Interviewer: The target is a bacterial 4,5-dioxygenase: MDPSIVGWHAHVYYDPAATRDAAAALREGIAAGFPEAVLGRWHDVPVGPHTAAMYQVAFPPALFPGLVPWLALHRGALSILLHPETGRQRADHTRHALWMGPSLPLKAEILPE

The starting antibody Fv, numbered sequentially along each chain, is: VH: QVQLQESGPGLVKPSETLSLTCTVSGFSVSLFAWHWVRQAPGKGLEWLGVIIFSGTTKYNTPFTSRLTISVDTSKNQFSLKLSSVTAADTAVYYCARFAIPEPDHWGQGTLVTVSS VL: EIVLTQSPDFQSVTPKEKVTITCRASQSVSSKLHWYQQKPDQSPKLLIKHASTLESGIPSRFSGSGSGTDFTLTINSLEAEDAATYYCQQRRSHPFTFGQGTKLEIK

Backbone model:
């Protein structure tokens, strides 16, 4: 892992009216299988730079090789923004970001550089 | 309402395989994560393992060679098999769903006695 | 494996008194520490989740505190129905583990 990356975030996007149960199943799987990950609150309405409902998963670099492939294989139709924590928030959500599934618009301009 | 109920033989002979089934009602077993916990008579609670809807399993270290947790989606059940049992495996066995922040769901528990 | 050590193992208490049960983890569990109540011949019942969050339907006389390695369950003004065995559980890392339990009896 690049030494400038101190952690990772995965943002799991869902539609509260349609895919919240799928997001809940994935969230419970993360908690059960990858307990070192930190699960954030459910945000059933957009917050911050996010343009859809989501919850955050924060995890240490050591969890990346297990959790990230598992998410890729088991997220179903959910979109996931995966980004490092480098201290450069805007860059982390844009040019450093990885997307699983369809990417979504972000309001990245509100983030500190 | 999600409800969980354990079933299986109450008596198992030493060296044989203990086999239990948890029937899930009110929700699909093909979603979420499903746990087994046991409690020897007069003793504390011991987590055995979990199966996640993907089929991924995690087992407590002493049981990795003897324990299998599996799902049967057609019957909406998940199961536990513990091979090569001894008297030390005598316990009440619980199936559970640990769904924080959602409420926990536990079965009522079933006593399995390992005896000749 | 993260070992959880509860104190005391047993306590005989008078109704209306304040009861404190501690749980110490052998390494940090952050706030991923939960408290259960178990009455004879019953399944464990979740009381407190994430160290300090009261589960829905649990009386407000129950509270939890702590983070890292030292945690406390408090029963403010004990009721007779609170006679039970209490367990802490960590979900910070596999294997998930429970404390050895604390049995409360009413004098």
């Amino acid at each position: 892992m690049d030494p400038s990356i101190v952690g990772w975030h995965a943002h799991v996007y869902y539609d509260p009216a349609a895919t919240r149960d799928a997001a809940a199943a994935l969230r419970e799987g993360i908690a059960a299988g990858f307990p070192e990950a930190v699960l954030g609150r459910w945000h059933d309405v957009p917050v911050g730079p996010h343009t859809a409902a989501m919850y955050q998963v924060a995890f240490p670099p050591a969890l990346f090789p297990g959790l990230v492939p598992w998410l890729a294989l088991h997220r179903g139709a959910l979109s996931i923004l995966l980004h490092p924590e480098t201290g450069r928030q805007r860059a982390d959500h844009t040019r450093h970001a990885l997307w699983m599934g369809p990417s979504l618009p972000l309001k990245a301009e509100i983030l500190p550089e | 309402q999600v409800q969980l109920q354990e079933s299986g033989p109450g008596l198992v002979k030493p060296s044989e395989t203990l086999s239990l089934t948890c029937t899930v009602s009110g929700f699909s077993v093909s979603l979420f994560a499903w746990h087994w916990v046991r409690q020897a008579p007069g003793k504390g609670l011991e987590w055995l393992g979990v199966i996640i809807f993907s089929g991924t399993t995690k087992y407590n270290t002493p049981f990795t060679s003897r324990l299998t947790i599996s799902v049967d989606t057609s019957k909406n059940q998940f199961s536990l098999k513990l091979s090569s049992v001894t008297a030390a495996d005598t316990a009440v066995y619980y199936c559970a769903r640990f769904a924080i922040p959602e409420p926990d769901h536990w079965g009522q528990g079933t006593l399995v006695t390992v005896s000749s | 494996e993260i070992v959880l050590t509860q104190s005391p193992d047993f306590q005989s208490v008078t109704p209306k008194e304040k009861v404190t049960i501690t749980c110490r983890a052998s390494q940090s569990v952050s706030s991923k520490l939960h408290w259960y109540q178990q009455k004879p011949d019953q399944s464990p019942k979740l009381l407190i989740k994430h160290a300090s969050t009261l589960e829905s339907g649990i009386p407000s006389r129950f509270s939890g505190s702590g983070s890292g390695t030292d945690f406390t369950l408090t029963i403010n003004s004990l009721e007779a129905e609170d006679a039970a065995t209490y367990y802490c559980q960590q979900r910070r890392s596999h294997p998930f583990t429970f404390g050895q339990g604390t049995k409360l009896e009413i004098k």

Every structure and binding outcome here is predicted, not measured.

The first mutant combines VH V50Y and F53Y. V50 grazes target A32, while F53 rests against target A25, L26, W70 and H74. Would this be a step backward?

Designer: Yes, predicted binding worsens sharply, and no reliable pose emerges. The extra bulk at 50 or the hydroxyl at 53 may not fit, but the effects can't be separated. The starting design remains the incumbent.

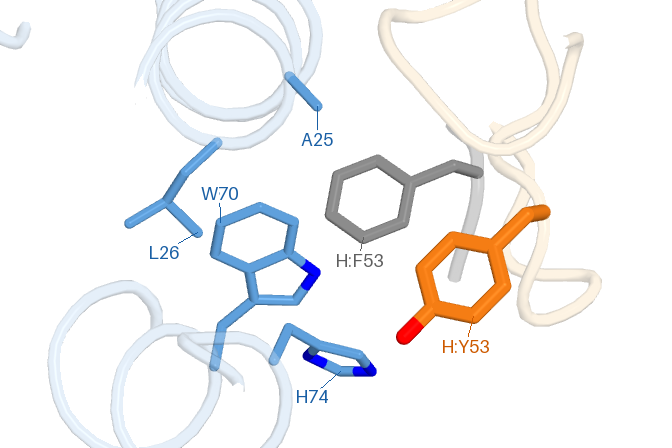
VH F53Y is overlaid on the earlier pose, with the old side chain gray, the new one orange, and target A25, L26, W70 and H74 blue. Dashes in these pictures mark polar contacts in a single prediction; the text follows the consensus of the predictions, so the two can differ.

Interviewer: VL H94 hydrogen-bonds to the backbone of target A32 and lies against G33 and P35. VL F96 also meets that proline. Is H94G with F96I an improvement over the incumbent?

Designer: No, it's a large predicted step backward, with no trustworthy pose. Removing both rings probably strips support from around target P35, and glycine cannot make a side-chain hydrogen bond.

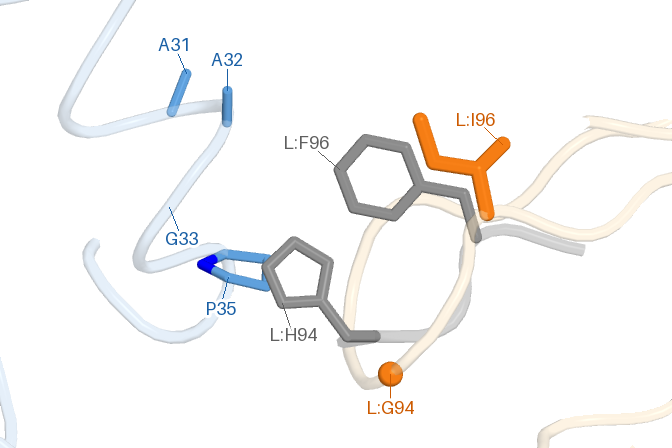
VL H94G and F96I are shown with target A31, A32, G33 and P35.

Interviewer: VL K32 hydrogen-bonds to the target backbone at P35 and A37. Is a mutant with VL K32Y and H94I, replacing that same histidine, a stronger binder?

Designer: No, it's predicted to be far weaker, and its placement is uncertain. Both mutations replace residues that bond to the target backbone, so either could be responsible.

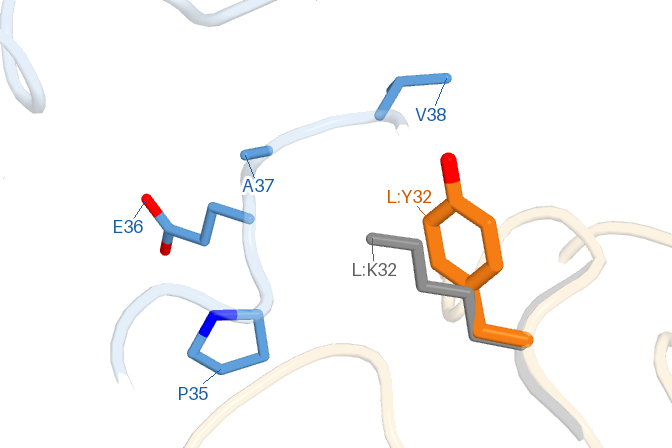
VL K32Y is overlaid on the earlier pose beside target P35, E36, A37 and V38.

Interviewer: VH S54 hydrogen-bonds to target W70 and touches H74, while VH I100 has no stable contact. What's the binding outcome of S54G with I100V?

Designer: A predicted improvement, making this the incumbent. G54 only brushes target H74, V100 has no lasting contact, and VH I52 gains packing against target G33. Glycine may let CDR-H2 settle differently, though neither mutation can take the credit alone.

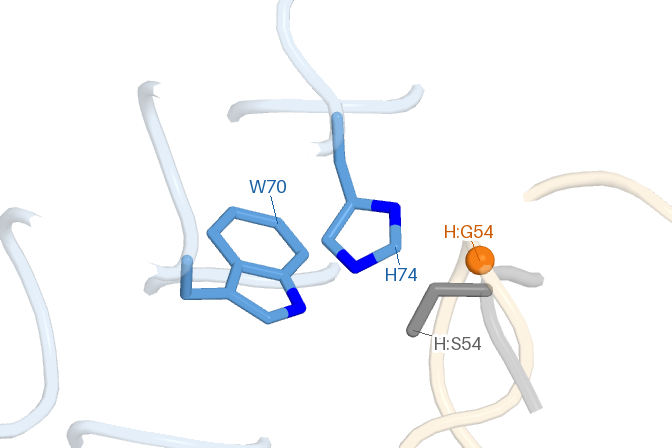
VH S54G is shown with target W70 and H74.

Interviewer: VH K58 sits against target G33. Would K58R be a step backward?

Designer: No, a predicted step forward, and it's kept. The arginine hydrogen-bonds to the backbone of target G33. Its longer reach and branched donor group probably suit that backbone carbonyl better than lysine does.

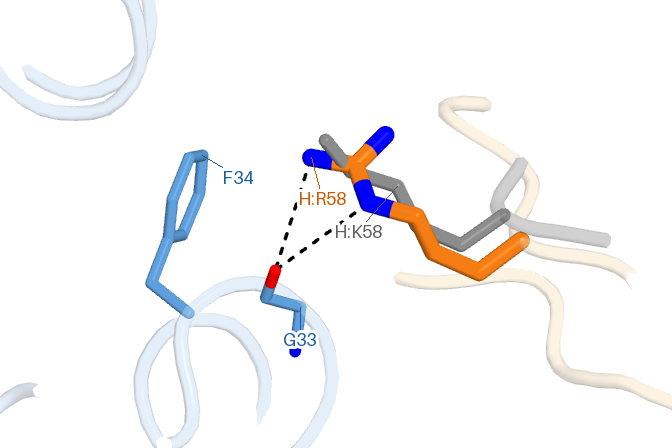
VH K58R is shown with target G33 and F34.

Interviewer: VH A33 nestles against target E28 and hydrogen-bonds to it through its own backbone. VH T56 skims target W70. Is A33W with T56Y an improvement over the incumbent?

Designer: No, the prediction is a big step backward, without a dependable pose. Tryptophan may be too large for a spot so close to the target helix, but the tyrosine could contribute too.

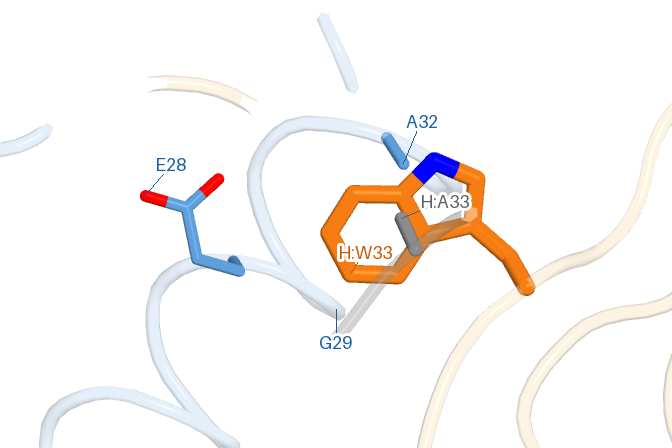
VH A33W is shown with target E28, G29 and A32.

Interviewer: VH F98 lightly touches target E28, and VL H94 holds target A32, G33 and P35. Is the mutant with VH F98E and VL H94M a stronger binder?

Designer: No, it's modelled as much weaker, with no clear binding geometry. The new glutamate may repel target E28, and methionine cannot reproduce histidine's hydrogen bond. Either could explain the loss.

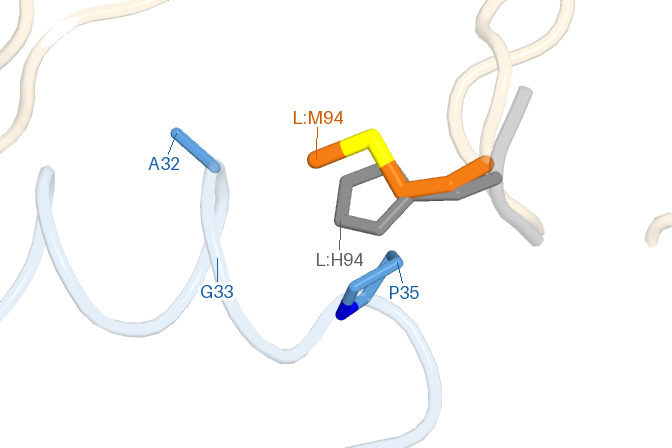
VL H94M is shown with target A32, G33 and P35.

Interviewer: In the incumbent, VH F53 lies against target L26, W70 and H74, and its backbone hydrogen-bonds to W70. What's the outcome of F53L?

Designer: A large improvement in predicted binding, so this becomes the incumbent. Leucine keeps the same partners and hydrogen bond, so the contacts don't explain the gain. Perhaps a smaller, more flexible hydrophobic side chain fits this largely nonpolar patch better than a rigid ring.

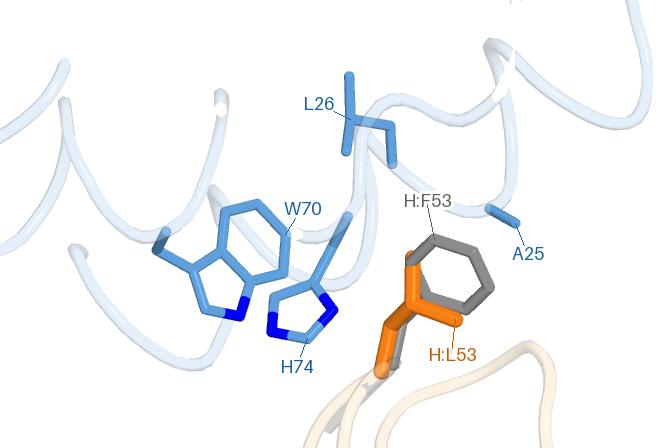
VH F53L is shown with target A25, L26, W70 and H74.

Interviewer: VH A33 still has its packing and backbone hydrogen bond with target E28. Would A33Y alone be a step backward?

Designer: Yes, computed binding worsens greatly, and no convincing pose is found. This time the loss belongs to position 33. The ring probably crowds the helix and pushes the binder's backbone away from target E28.

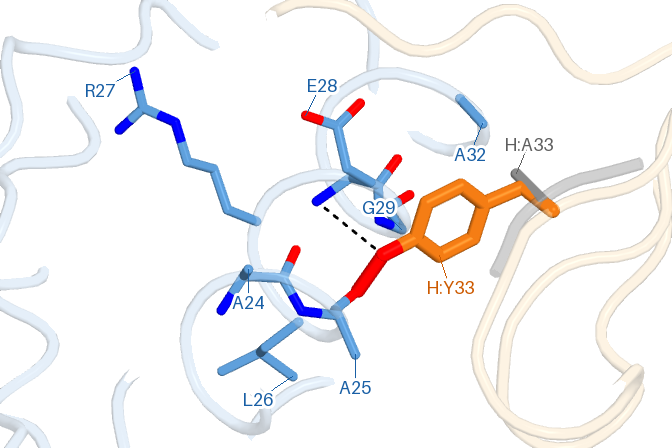
VH A33Y is shown with target A24, A25, L26, R27, E28, G29 and A32.

Interviewer: VH A33R puts a positive charge where alanine touches target E28. Is that an improvement over the incumbent?

Designer: No, it's a major step backward in the prediction, again without a reliable pose. Arginine can pair with glutamate, but it needs room, and size seems to outweigh charge here.

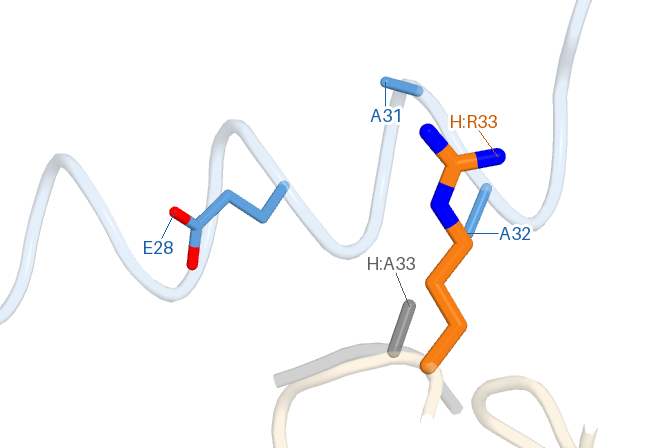
VH A33R is shown with target E28, A31 and A32.

Interviewer: VL S52, in CDR-L2, has no persistent contact with the target. Is the S52T mutant a stronger binder?

Designer: No, it's predicted to be about equivalent, so serine stays. Threonine doesn't engage the target either, and its extra methyl group presumably has nothing to act on.

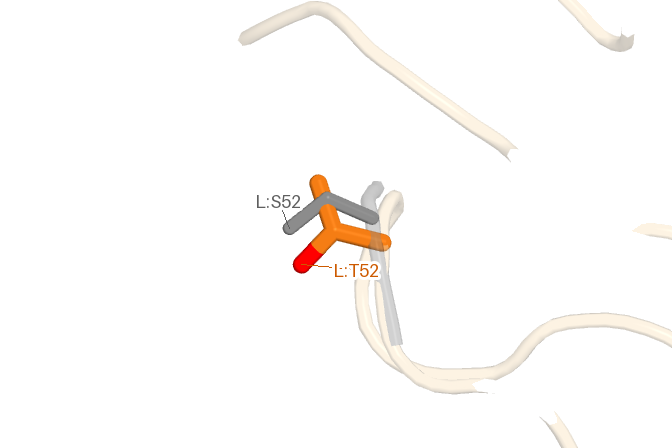
VL S52T is shown with no target residue close enough to draw.

Interviewer: VH V100, in CDR-H3, now just grazes target R27. What's the binding outcome of V100D?

Designer: No meaningful shift is predicted, and valine stays. The aspartate forms no stable contact with the target. An opposite charge nearby is apparently not enough without the geometry for a salt bridge.

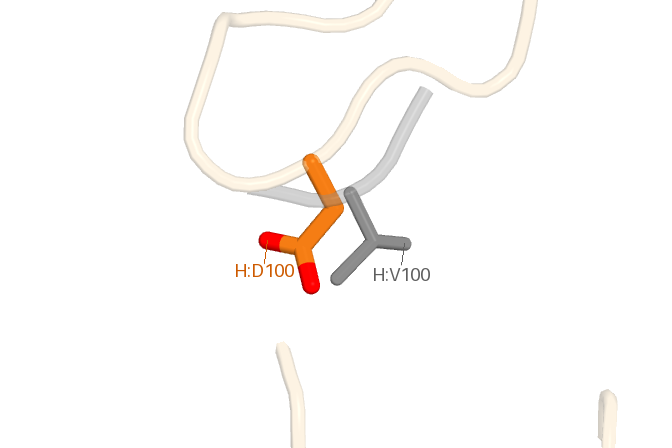
VH V100D is shown with no target residue near enough to appear.

Interviewer: VL F96 leans on target P35. Would F96L be a step backward?

Designer: No, the prediction is more like standing still, so phenylalanine stays. Leucine loses the proline contact, and packing also lapses between VH F32 and target A25, VH L53 and target H74, and VH R97 and target E28. VL S93 gains a hydrogen bond to target E36, which may partly compensate.

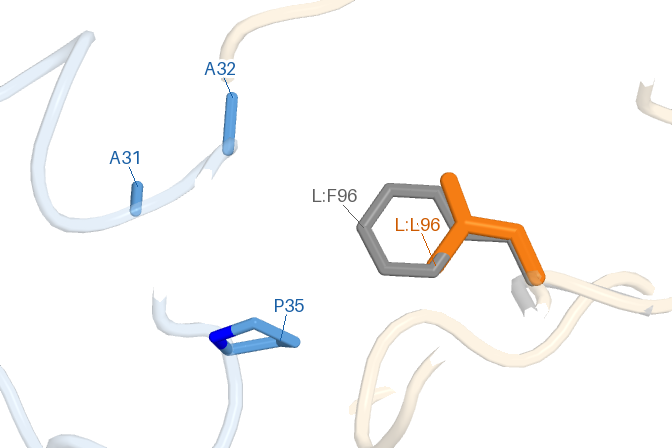
VL F96L is shown with target A31, A32 and P35.

Interviewer: VH F32 rests on target A25 and E28. Is F32Y an improvement over the incumbent?

Designer: No, it's predicted to be on par and isn't kept. Tyrosine touches the same residues, and its hydroxyl seems neither to find a partner nor to get in the way.

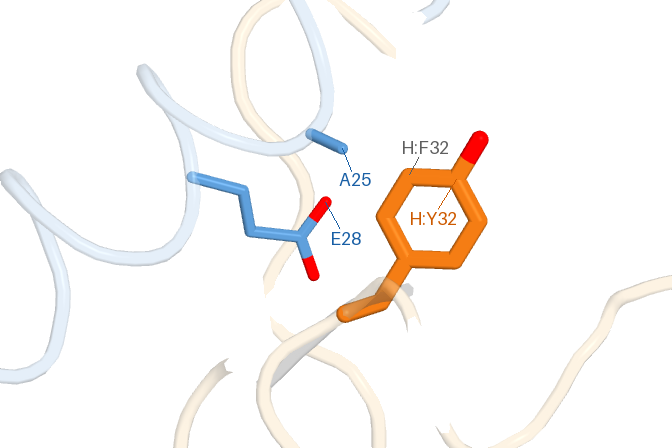
VH F32Y is shown with target A25 and E28.

Interviewer: VH A33K replaces the alanine against target E28, and VL S93F replaces a serine that brushes target P35 and E36. Is this double mutant a stronger binder?

Designer: No, it's expected to be far weaker, and its pose is unresolved. That fits the idea that VH position 33 lacks room, although the phenylalanine's share is unknown.

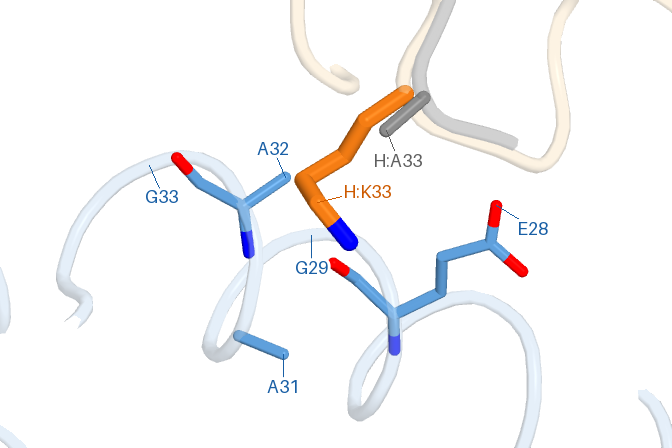
VH A33K is overlaid on the earlier pose beside target E28, G29, A31, A32 and G33.

Interviewer: VH R97 lies against target E28 and forms a salt bridge with it. What's the outcome of R97F?

Designer: A reduction in predicted binding, so arginine stays. Phenylalanine makes no lasting contact, and VH A33 loses both its packing and its hydrogen bond with target E28. VL S93 gains a hydrogen bond to target E36, evidently too little to compensate. The salt bridge may help hold E28 in position for the alanine.

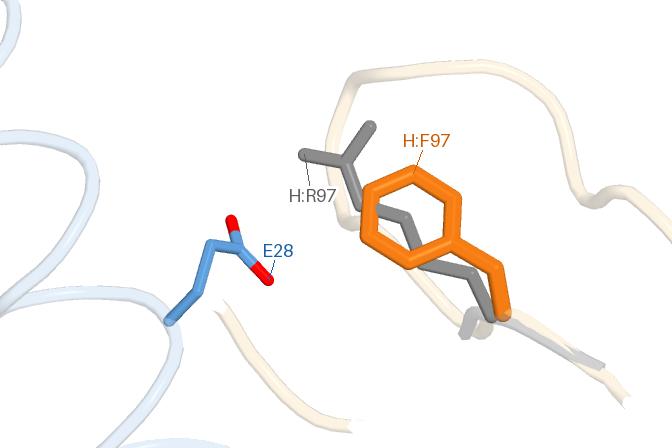
VH R97F is shown with target E28.

Interviewer: VH F32 contacts target A25 and E28, while VH P101 has no consistent target partner. Would F32G with P101D be a step backward?

Designer: No, a predicted step forward, and it becomes the incumbent. G32 only skims target E28, but D101 forms a salt bridge with target R27 and a hydrogen bond to W42. VH L31 gains packing against target A25, and VH V100 against target E28 and L39. The aspartate's polar contacts are a plausible cause, but removing the ring or the proline may also let the loops settle, so the credit goes to the pair.

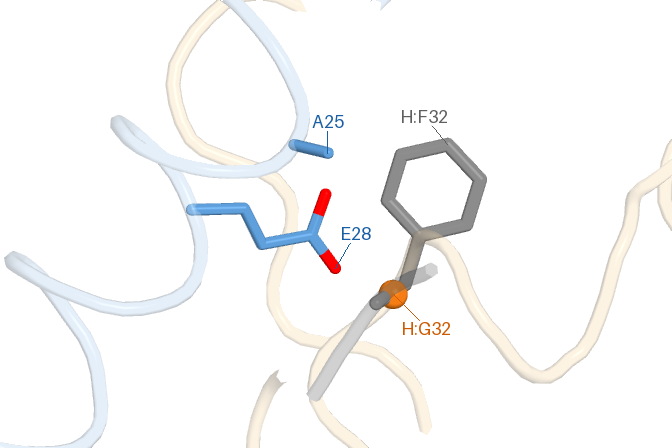
VH F32G is shown with target A25 and E28.

Interviewer: Which design comes out best overall?

Designer: This incumbent, which carries VH F32G, F53L, S54G, K58R, I100V and P101D, with VL unchanged. It has a confidently modelled interface and is predicted to bind far better than the start. Its sequence is: VH: QVQLQESGPGLVKPSETLSLTCTVSGFSVSLGAWHWVRQAPGKGLEWLGVIILGGTTRYNTPFTSRLTISVDTSKNQFSLKLSSVTAADTAVYYCARFAVDEPDHWGQGTLVTVSS VL: EIVLTQSPDFQSVTPKEKVTITCRASQSVSSKLHWYQQKPDQSPKLLIKHASTLESGIPSRFSGSGSGTDFTLTINSLEAEDAATYYCQQRRSHPFTFGQGTKLEIK

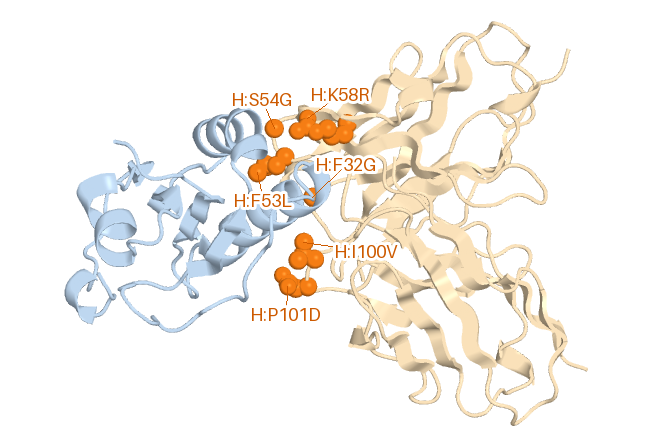
The whole final complex shows the target in pale blue, the binder in pale orange, and side chains that differ from the start as orange spheres.

Interviewer: What does this target want from a binder?

Designer: Around target E28, the predictions favor a small alanine at VH 33 and a salt-bridging arginine at VH 97. Against target L26, W70 and H74, they prefer leucine to phenylalanine at VH 53, with VH I52 packing alongside. They also favor arginine at VH 58, bonding to the backbone of target G33. Aspartate at VH 101 suits target R27 and W42, though it and the glycines at VH 32 and 54 are supported only by double mutants.

On VL, the favored designs keep K32 and H94, which hydrogen-bond to the target backbone, although neither is replaced alone. VL 52 and 96 and VH 32 and 100 appear more forgiving. Above all, the predictions favor avoiding long or bulky side chains at VH 33, even positively charged ones, and keeping the salt bridge from VH R97 to target E28.